A phenylalanine sits on a short helix near the start of the target, an acylphosphatase-like domain-containing protein from unclassified Bacteroidota. It belongs to a site that mixes greasy and charged side chains, spread over a longer helix, several strands and loops. The binder is a nanobody, numbered sequentially along its chain. All structures and binding effects here are computed predictions, not experimental findings.

Target: MSMKKLPSPASFTNTRDHVRINLSGAFSPNVNILFEVYRKAIDLQLRGSVKKQAENQTQILIEGNSGDIESFMKWITILTEKQEKSIKVEKPEVWINYQDFRIINSIK

Starting nanobody: QVQLVESGGGLVRTGGSLRLSCAASGSDVNIVMAKWYRQAPGLQREWIATIFIKGLLSYASSVEGRFTGSRENEETVYLYLNNLEPEDTAVYYCEVFLAKDRRDYWGQGTQVTVSS

Structure prediction before any mutation:
């Protein structure tokens, strides 16, 4: 019986990754973007944060399994097209190693 | 009736370069995410690159630094293959996720053959 553990195919999804997502533009009054992002991140077992950076600017940081990040990315893109939002995605240079996912409120 | 066509494969010598194209046709196509895979004879299909149309690119470690993905427009993405080696010989596949109907589509593949 072989005890050799084969490496996973390098096809996707078993590496950790992290991304920063910046959303620009207004959401309709009945969309709570901070809460929607929080719920989706929890559902996908992602860590990180979401906050309002300015009146029409939302920043999302997510860290986790690359496949779960992919699912989040598909979801947020569909959400922003429905809301006519602009989205920008990038890789941060710094790895933070978040321990949970949280909403970061500004003062007040 | 969306059709996805990969093209740009061929025979090239070691150290050579190719540009693969993945084009979606149909009305109002908008590629949100494109992924490139390859399958060598007798091996499992391997993910090699992901192009997120809104600015994110990632690569498998086996091709990082040699392969570059880019978006031409809403309907077309490219994969530039540089410094090719015989181990890169495979059928290359593109999978796209379209915003219009929120579905993934696959092409038939394009053969890349790298000779010594």
């Amino acid at each position: 019986m072989s005890m050799k553990k084969l490496p996973s195919p390098a096809s996707f999804t078993n590496t950790r990754d992290h991304v920063r997502i910046n959303l620009s533009g207004a959401f309709s009054p009945n969309v709570n973007i901070l809460f929607e992002v929080y719920r989706k991140a929890i559902d996908l077992q992602l860590r990180g944060s979401v906050k309002k950076q300015a009146e029409n600017q939302t920043q999302i940081l997510i860290e986790g399994n690359s496949g779960d990040i992919e699912s989040f990315m598909k979801w947020i893109t569909i959400l922003t097209e429905k809301q006519e939002k602009s989205i920008k995605v990038e890789k941060p240079e710094v790895w933070i190693n978040y321990q949970d996912f949280r909403i970061i409120n500004s003062i007040k | 009736q969306v059709q996805l066509v990969e093209s740009g494969g061929g025979l090239v010598r070691t150290g050579g370069s190719l540009r693969l194209s993945c084009a979606a046709s149909g009305s109002d196509v908008n590629i949100v995410m494109a992924k490139w895979y390859r399958q060598a004879p007798g091996l499992q299909r391997e993910w090699i690159a992901t192009i997120f149309i809104k600015g994110l690119l990632s690569y498998a470690s086996s091709v990082e630094g040699r392969f570059t993905g880019s978006r031409e427009n809403e309907e077309t993405v490219y994969l530039y293959l540089n410094n090719l080696e015989p181990e890169d010989t495979a059928v290359y596949y593109c999978e796209v996720f379209l915003a219009k109907d929120r579905r993934d589509y696959w092409g038939q593949g394009t053969q890349v053959t790298v000779s010594s």

That phenylalanine, F12, meets the nanobody's framework residue W47. In CDR1, K35 forms a salt bridge with target E70. CDR2's F52 lies against target M73, T77 and V89, while in CDR3, F97 covers target K74 and I78 and D104 pairs with K74. Each variant is built on the template, meaning the best design so far.

In silico, the affinity of the first variant, G55N with S58E in CDR2, is on par with the template's. The old residues only graze the target. In a shifted pose, N55 rests on target K88 and hydrogen-bonds to the V89 backbone, while E58 forms a salt bridge with target K91. But E58 also nears target D17, and that repulsion may offset the gains. Neither change is kept.

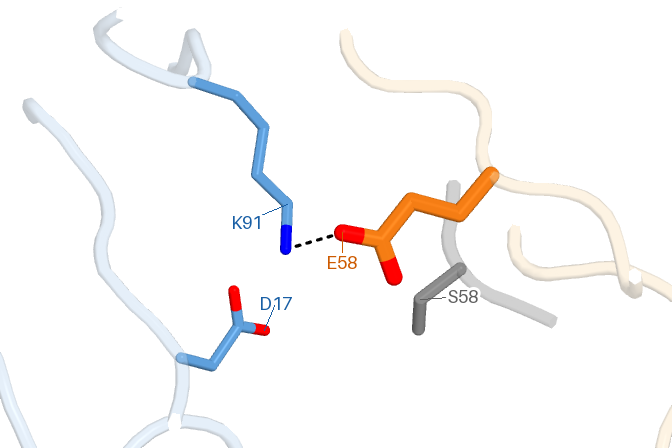
S58E beside target D17 and K91, with the old side chain gray, the new one orange and target residues blue. These views use one predicted model apiece and draw its polar contacts as dashes; some don't hold up in repeat predictions, and the text doesn't count them.

The CDR3 variant F97I with D104E is predicted to perform far worse than the template. It cannot be placed reliably on the target, so its contacts are unknown. Both original residues engage target K74, and removing the flat ring while lengthening the acid may spoil their shared hold on it.

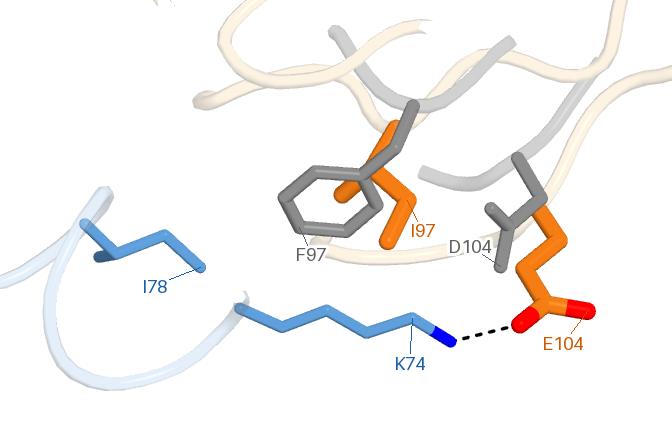
F97I and D104E with target K74 and I78.

F52Y and G55D in CDR2 produce much tighter modelled binding. The pose shifts: Y52 stays against target M73, leaves T77 and V89, and hydrogen-bonds to D17, while D55 has no stable partner. Binder K35 and W47 gain hydrogen bonds to target S8 and S11, respectively. A ring with a polar tip plausibly suits this border between greasy and charged surface, though the changes were not tested separately. Both enter the template.

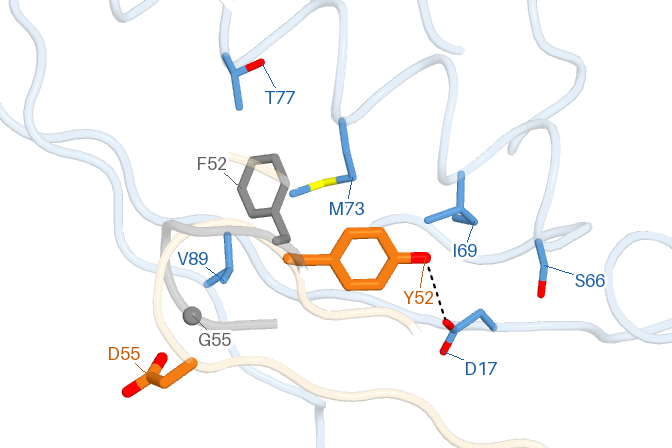
F52Y and G55D with target D17, M73, T77 and V89.

Y52R with L57D appears, in the model, to impair binding severely, and no dependable complex emerges. Arginine removes the ring that spans target M73 and D17, while aspartate adds charge where leucine only brushes target K91. Offering D17 an opposite charge is evidently not enough in this pairing.

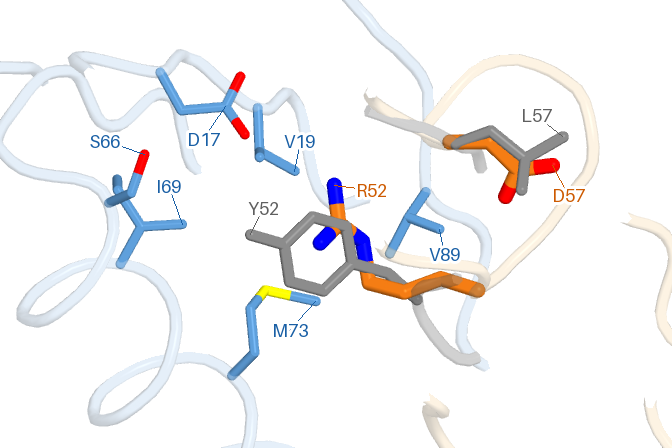
Y52R and L57D laid onto the template's pose, near target D17, V19 and M73.

With S58N and F97M, computed affinity falls far below the template's, and the binding geometry is uncertain. In the template, little S58 hydrogen-bonds to target D17 and K91, and F97 lies across target K74 and I78. A longer amide may miss those bonds, and flexible methionine may be a poor substitute for a ring.

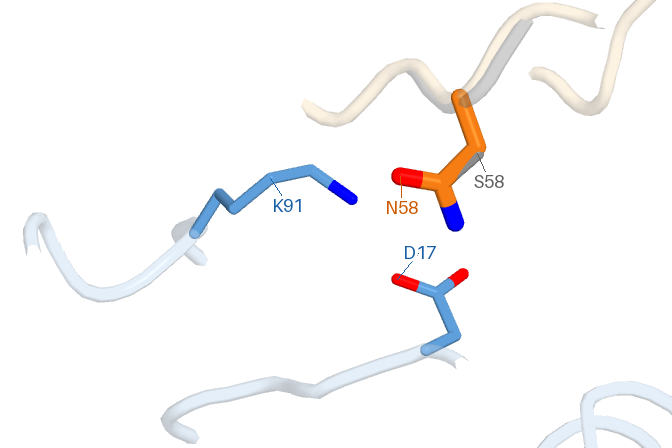
S58N laid onto the template's pose, with target D17 and K91.

The T50I and L57A variant is predicted to perform better than the template. At the base of CDR2, threonine hardly reaches target F12, whereas isoleucine nestles against both F12 and E70. Binder Y52 also picks up target V19, and A57 stays as marginal to target K91 as the leucine was. Better nonpolar packing at position 50 is the likelier explanation, and both changes carry forward.

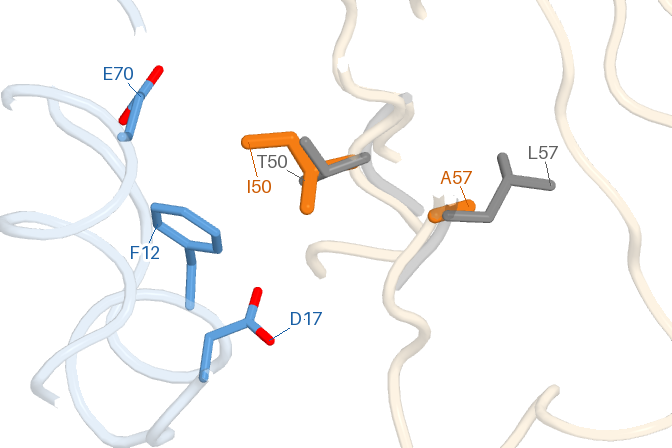
T50I and L57A with target F12, D17 and E70.

I50L and D104K produce much looser predicted binding, with no trustworthy placement. The template's D104 makes salt bridges with target K5 and K74, so lysine would put a positive charge between two others. That is the obvious suspect, although reshaping the side chain against target F12 may also cost something.

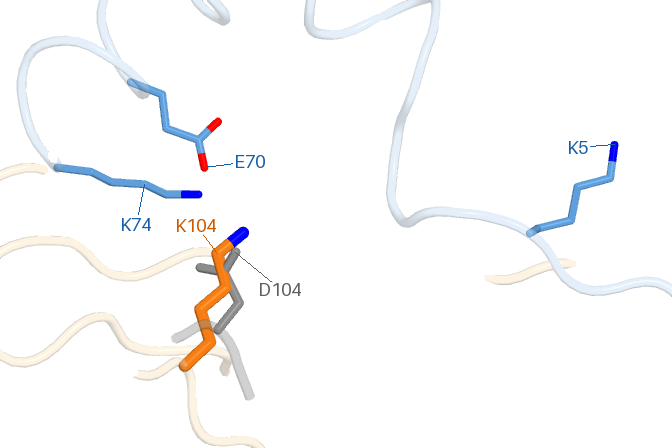
D104K with target K5, E70 and K74.

I50F with S58Y appears to weaken modelled binding greatly. Locally, both look productive: F50 adds target M73 to F12 and E70, and Y58 touches target F12 and K91 while still hydrogen-bonding to D17. However, the hydrogen bond to K91 goes, the pose shifts, and binder K35 and R45 lose their bonds to target S8 and the P7 backbone. The larger rings may pry the nanobody away from those contacts.

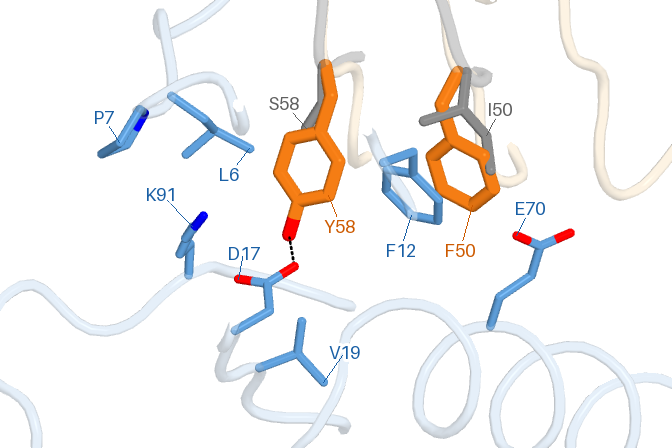
S58Y and I50F near target F12, D17, E70 and K91, with the old binder laid onto the new pose.

For S58L with A99R, affinity declines in silico. In CDR3, R99 gives up alanine's contact with target I78 but reaches E81 and forms a salt bridge with E84. Leucine at 58 leans on target D17 yet cannot make serine's hydrogen bonds to D17 and K91, a loss that may outweigh the new charge pair.

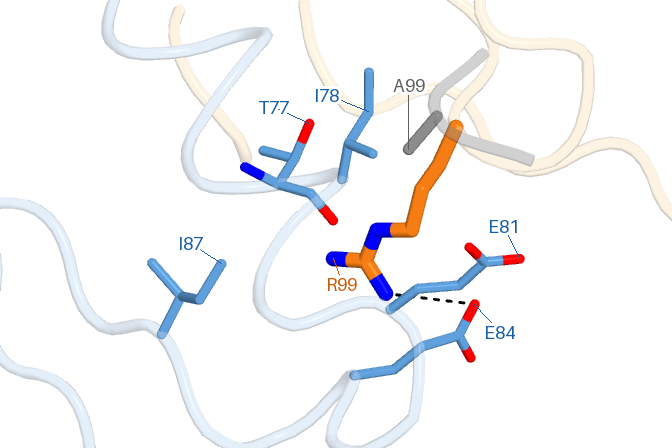
A99R with target T77, I78, E81 and E84.

The CDR2 variant I53V with S58P is expected to perform far worse than the template. The shorter valine only skims target I87 and V89, where isoleucine sits snugly. Proline has no hydroxyl and makes no lasting contact, and binder Y52 loses its hydrogen bond to target D17 too. Both the polar and the greasy grip on the strands seem to suffer.

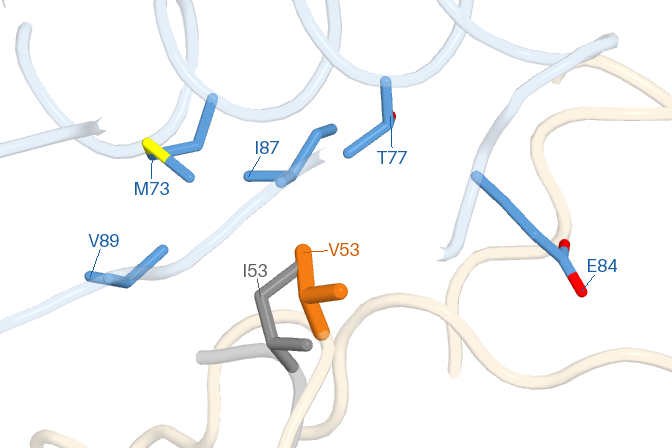
I53V with target M73, T77, I87 and V89.

Y52I and F97Y together produce far weaker computed binding, and the model cannot settle on an arrangement. Isoleucine cannot reproduce tyrosine's hydrogen bond to target D17 and probably covers less of V19, I69 and M73. The extra hydroxyl at binder position 97 cannot be judged separately.

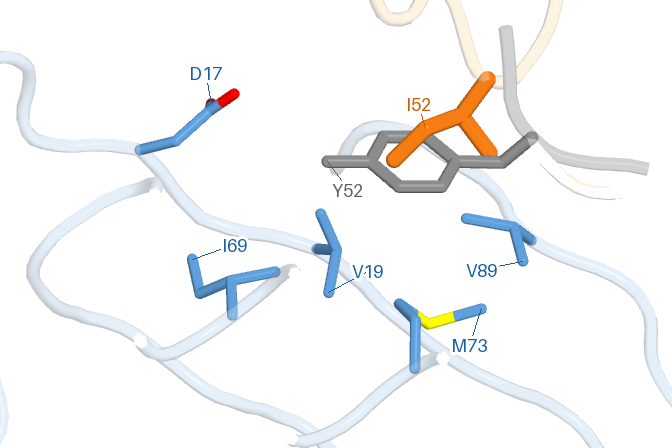
Y52I with target D17, V19, I69 and M73.

V32S in CDR1, paired with I50L, appears to impair predicted binding. Serine still touches target T77, though with less nonpolar surface than valine. Leucine keeps target F12 but loses E70, and binder W47 slips off target S11. Since leucine and isoleucine are the same size, branching may matter here, but the serine could share the blame.

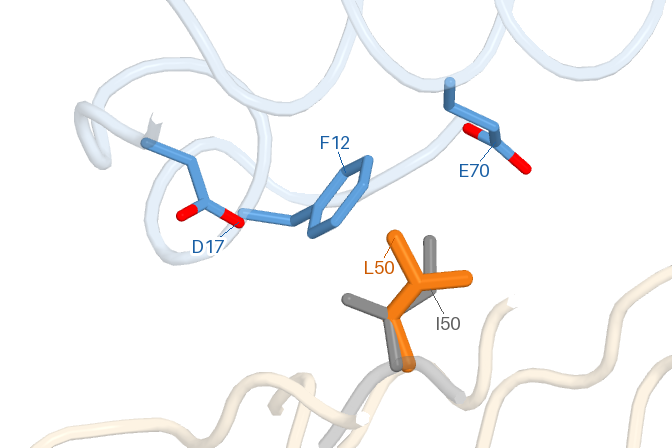
I50L with target F12, D17 and E70.

With E95Y and D104E in CDR3, modelled affinity drops sharply. Both original acids form salt bridges with target K5. Now Y95 finds no consistent partner and E104 pairs only with target K74. Letting go of K5 probably costs more than is gained by removing E95's charge from beside target E70.

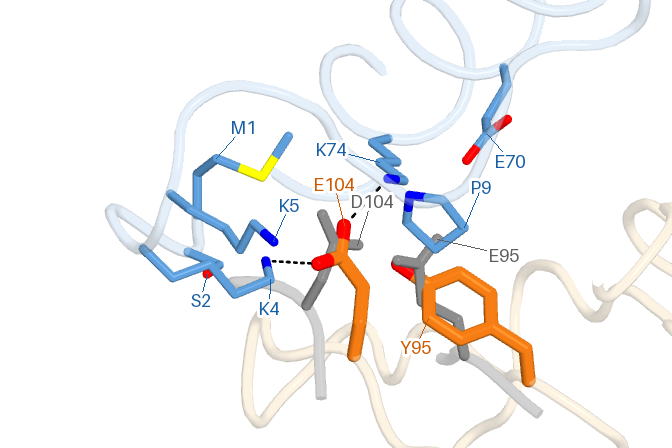
D104E and E95Y with target K5, E70 and K74.

The I50T and L56F variant performs far worse than the template in the prediction, yielding no credible docked structure. Threonine presumably surrenders the packing against target F12 and E70, but earlier designs dock with it. That casts suspicion on phenylalanine too, which may fit poorly where leucine lies along target V89, E90 and K91.

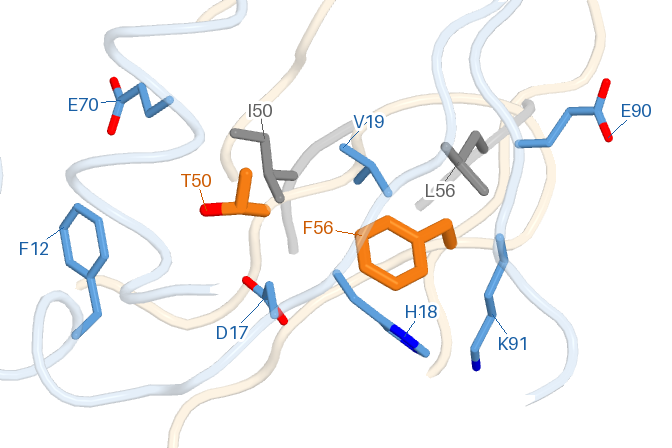
L56F and I50T with target F12, E70, E90 and K91.

R102K and D104I in CDR3 produce looser computed binding. K102 keeps arginine's contact with target I78 and avoids the like charge of K82. Isoleucine at 104, however, forfeits the salt bridges to target K5 and K74, and binder E95 loses K5 as well. The missing acid is the likelier cause.

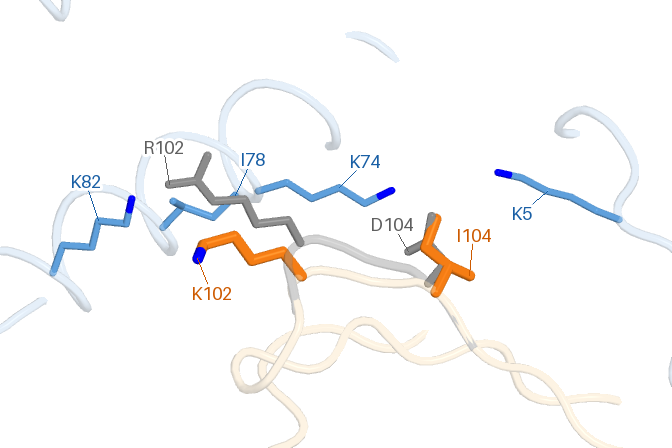
D104I and R102K with target K5, K74, I78 and K82.

I53L with L56H in CDR2 appears to improve predicted binding. L53 keeps isoleucine's contacts with target I87 and V89. H56 stays against target E90 and K91, trades V89 for V19, and adds hydrogen bonds to D17 and the H18 backbone, which leucine's side chain cannot make. Binder Y52 now bonds to the backbone of target E70, and binder D55 pairs backbone to backbone with target K91. Histidine's compact polar ring may drive the gain, though it is not tested alone. Both changes are kept.

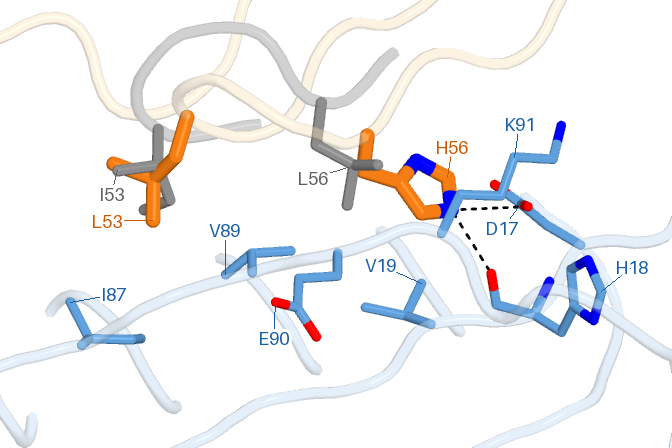
L56H and I53L with target D17, H18, V19, I87, V89, E90 and K91.

That variant is the best overall. It carries T50I, F52Y, I53L, G55D, L56H and L57A, all in CDR2, and is predicted to bind far better than the start, with a confidently modelled interface.

Final nanobody: QVQLVESGGGLVRTGGSLRLSCAASGSDVNIVMAKWYRQAPGLQREWIAIIYLKDHASYASSVEGRFTGSRENEETVYLYLNNLEPEDTAVYYCEVFLAKDRRDYWGQGTQVTVSS

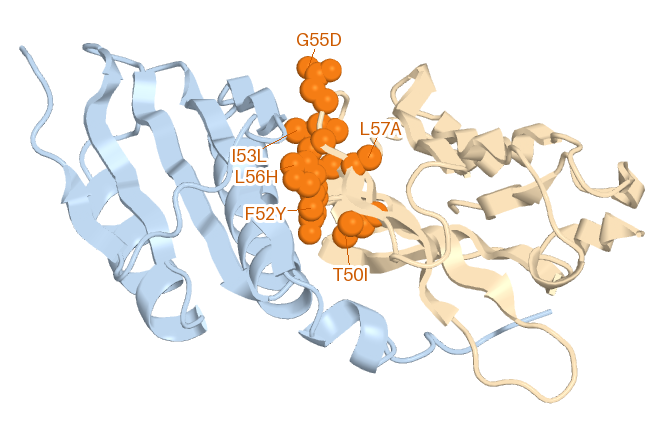
The final complex, with the target pale blue, the binder pale orange and side chains that differ from the start as orange spheres.

So what does this target want? Because the changes come in pairs, preferences at single positions are inferences. In CDR2, the predictions favor close packing combined with well-placed hydrogen bonds: isoleucine at 50 against target F12, tyrosine at 52 against target I69 and M73, and leucine or isoleucine at 53 to reach target I87 and V89. Around target D17 and K91, they favor histidine at 56 and a small serine at 58.

In CDR3, they favor keeping phenylalanine at 97 over target K74 and I78, glutamate at 95 for target K5, and aspartate at 104, which serves both K5 and K74. The things to avoid are lengthening, removing or reversing that aspartate's charge, giving up the ring at 52, crowding 50 and 58 with aromatics, and putting nonpolar residues at 58. Here, a new contact is seldom predicted to pay when it disturbs the polar network already in place.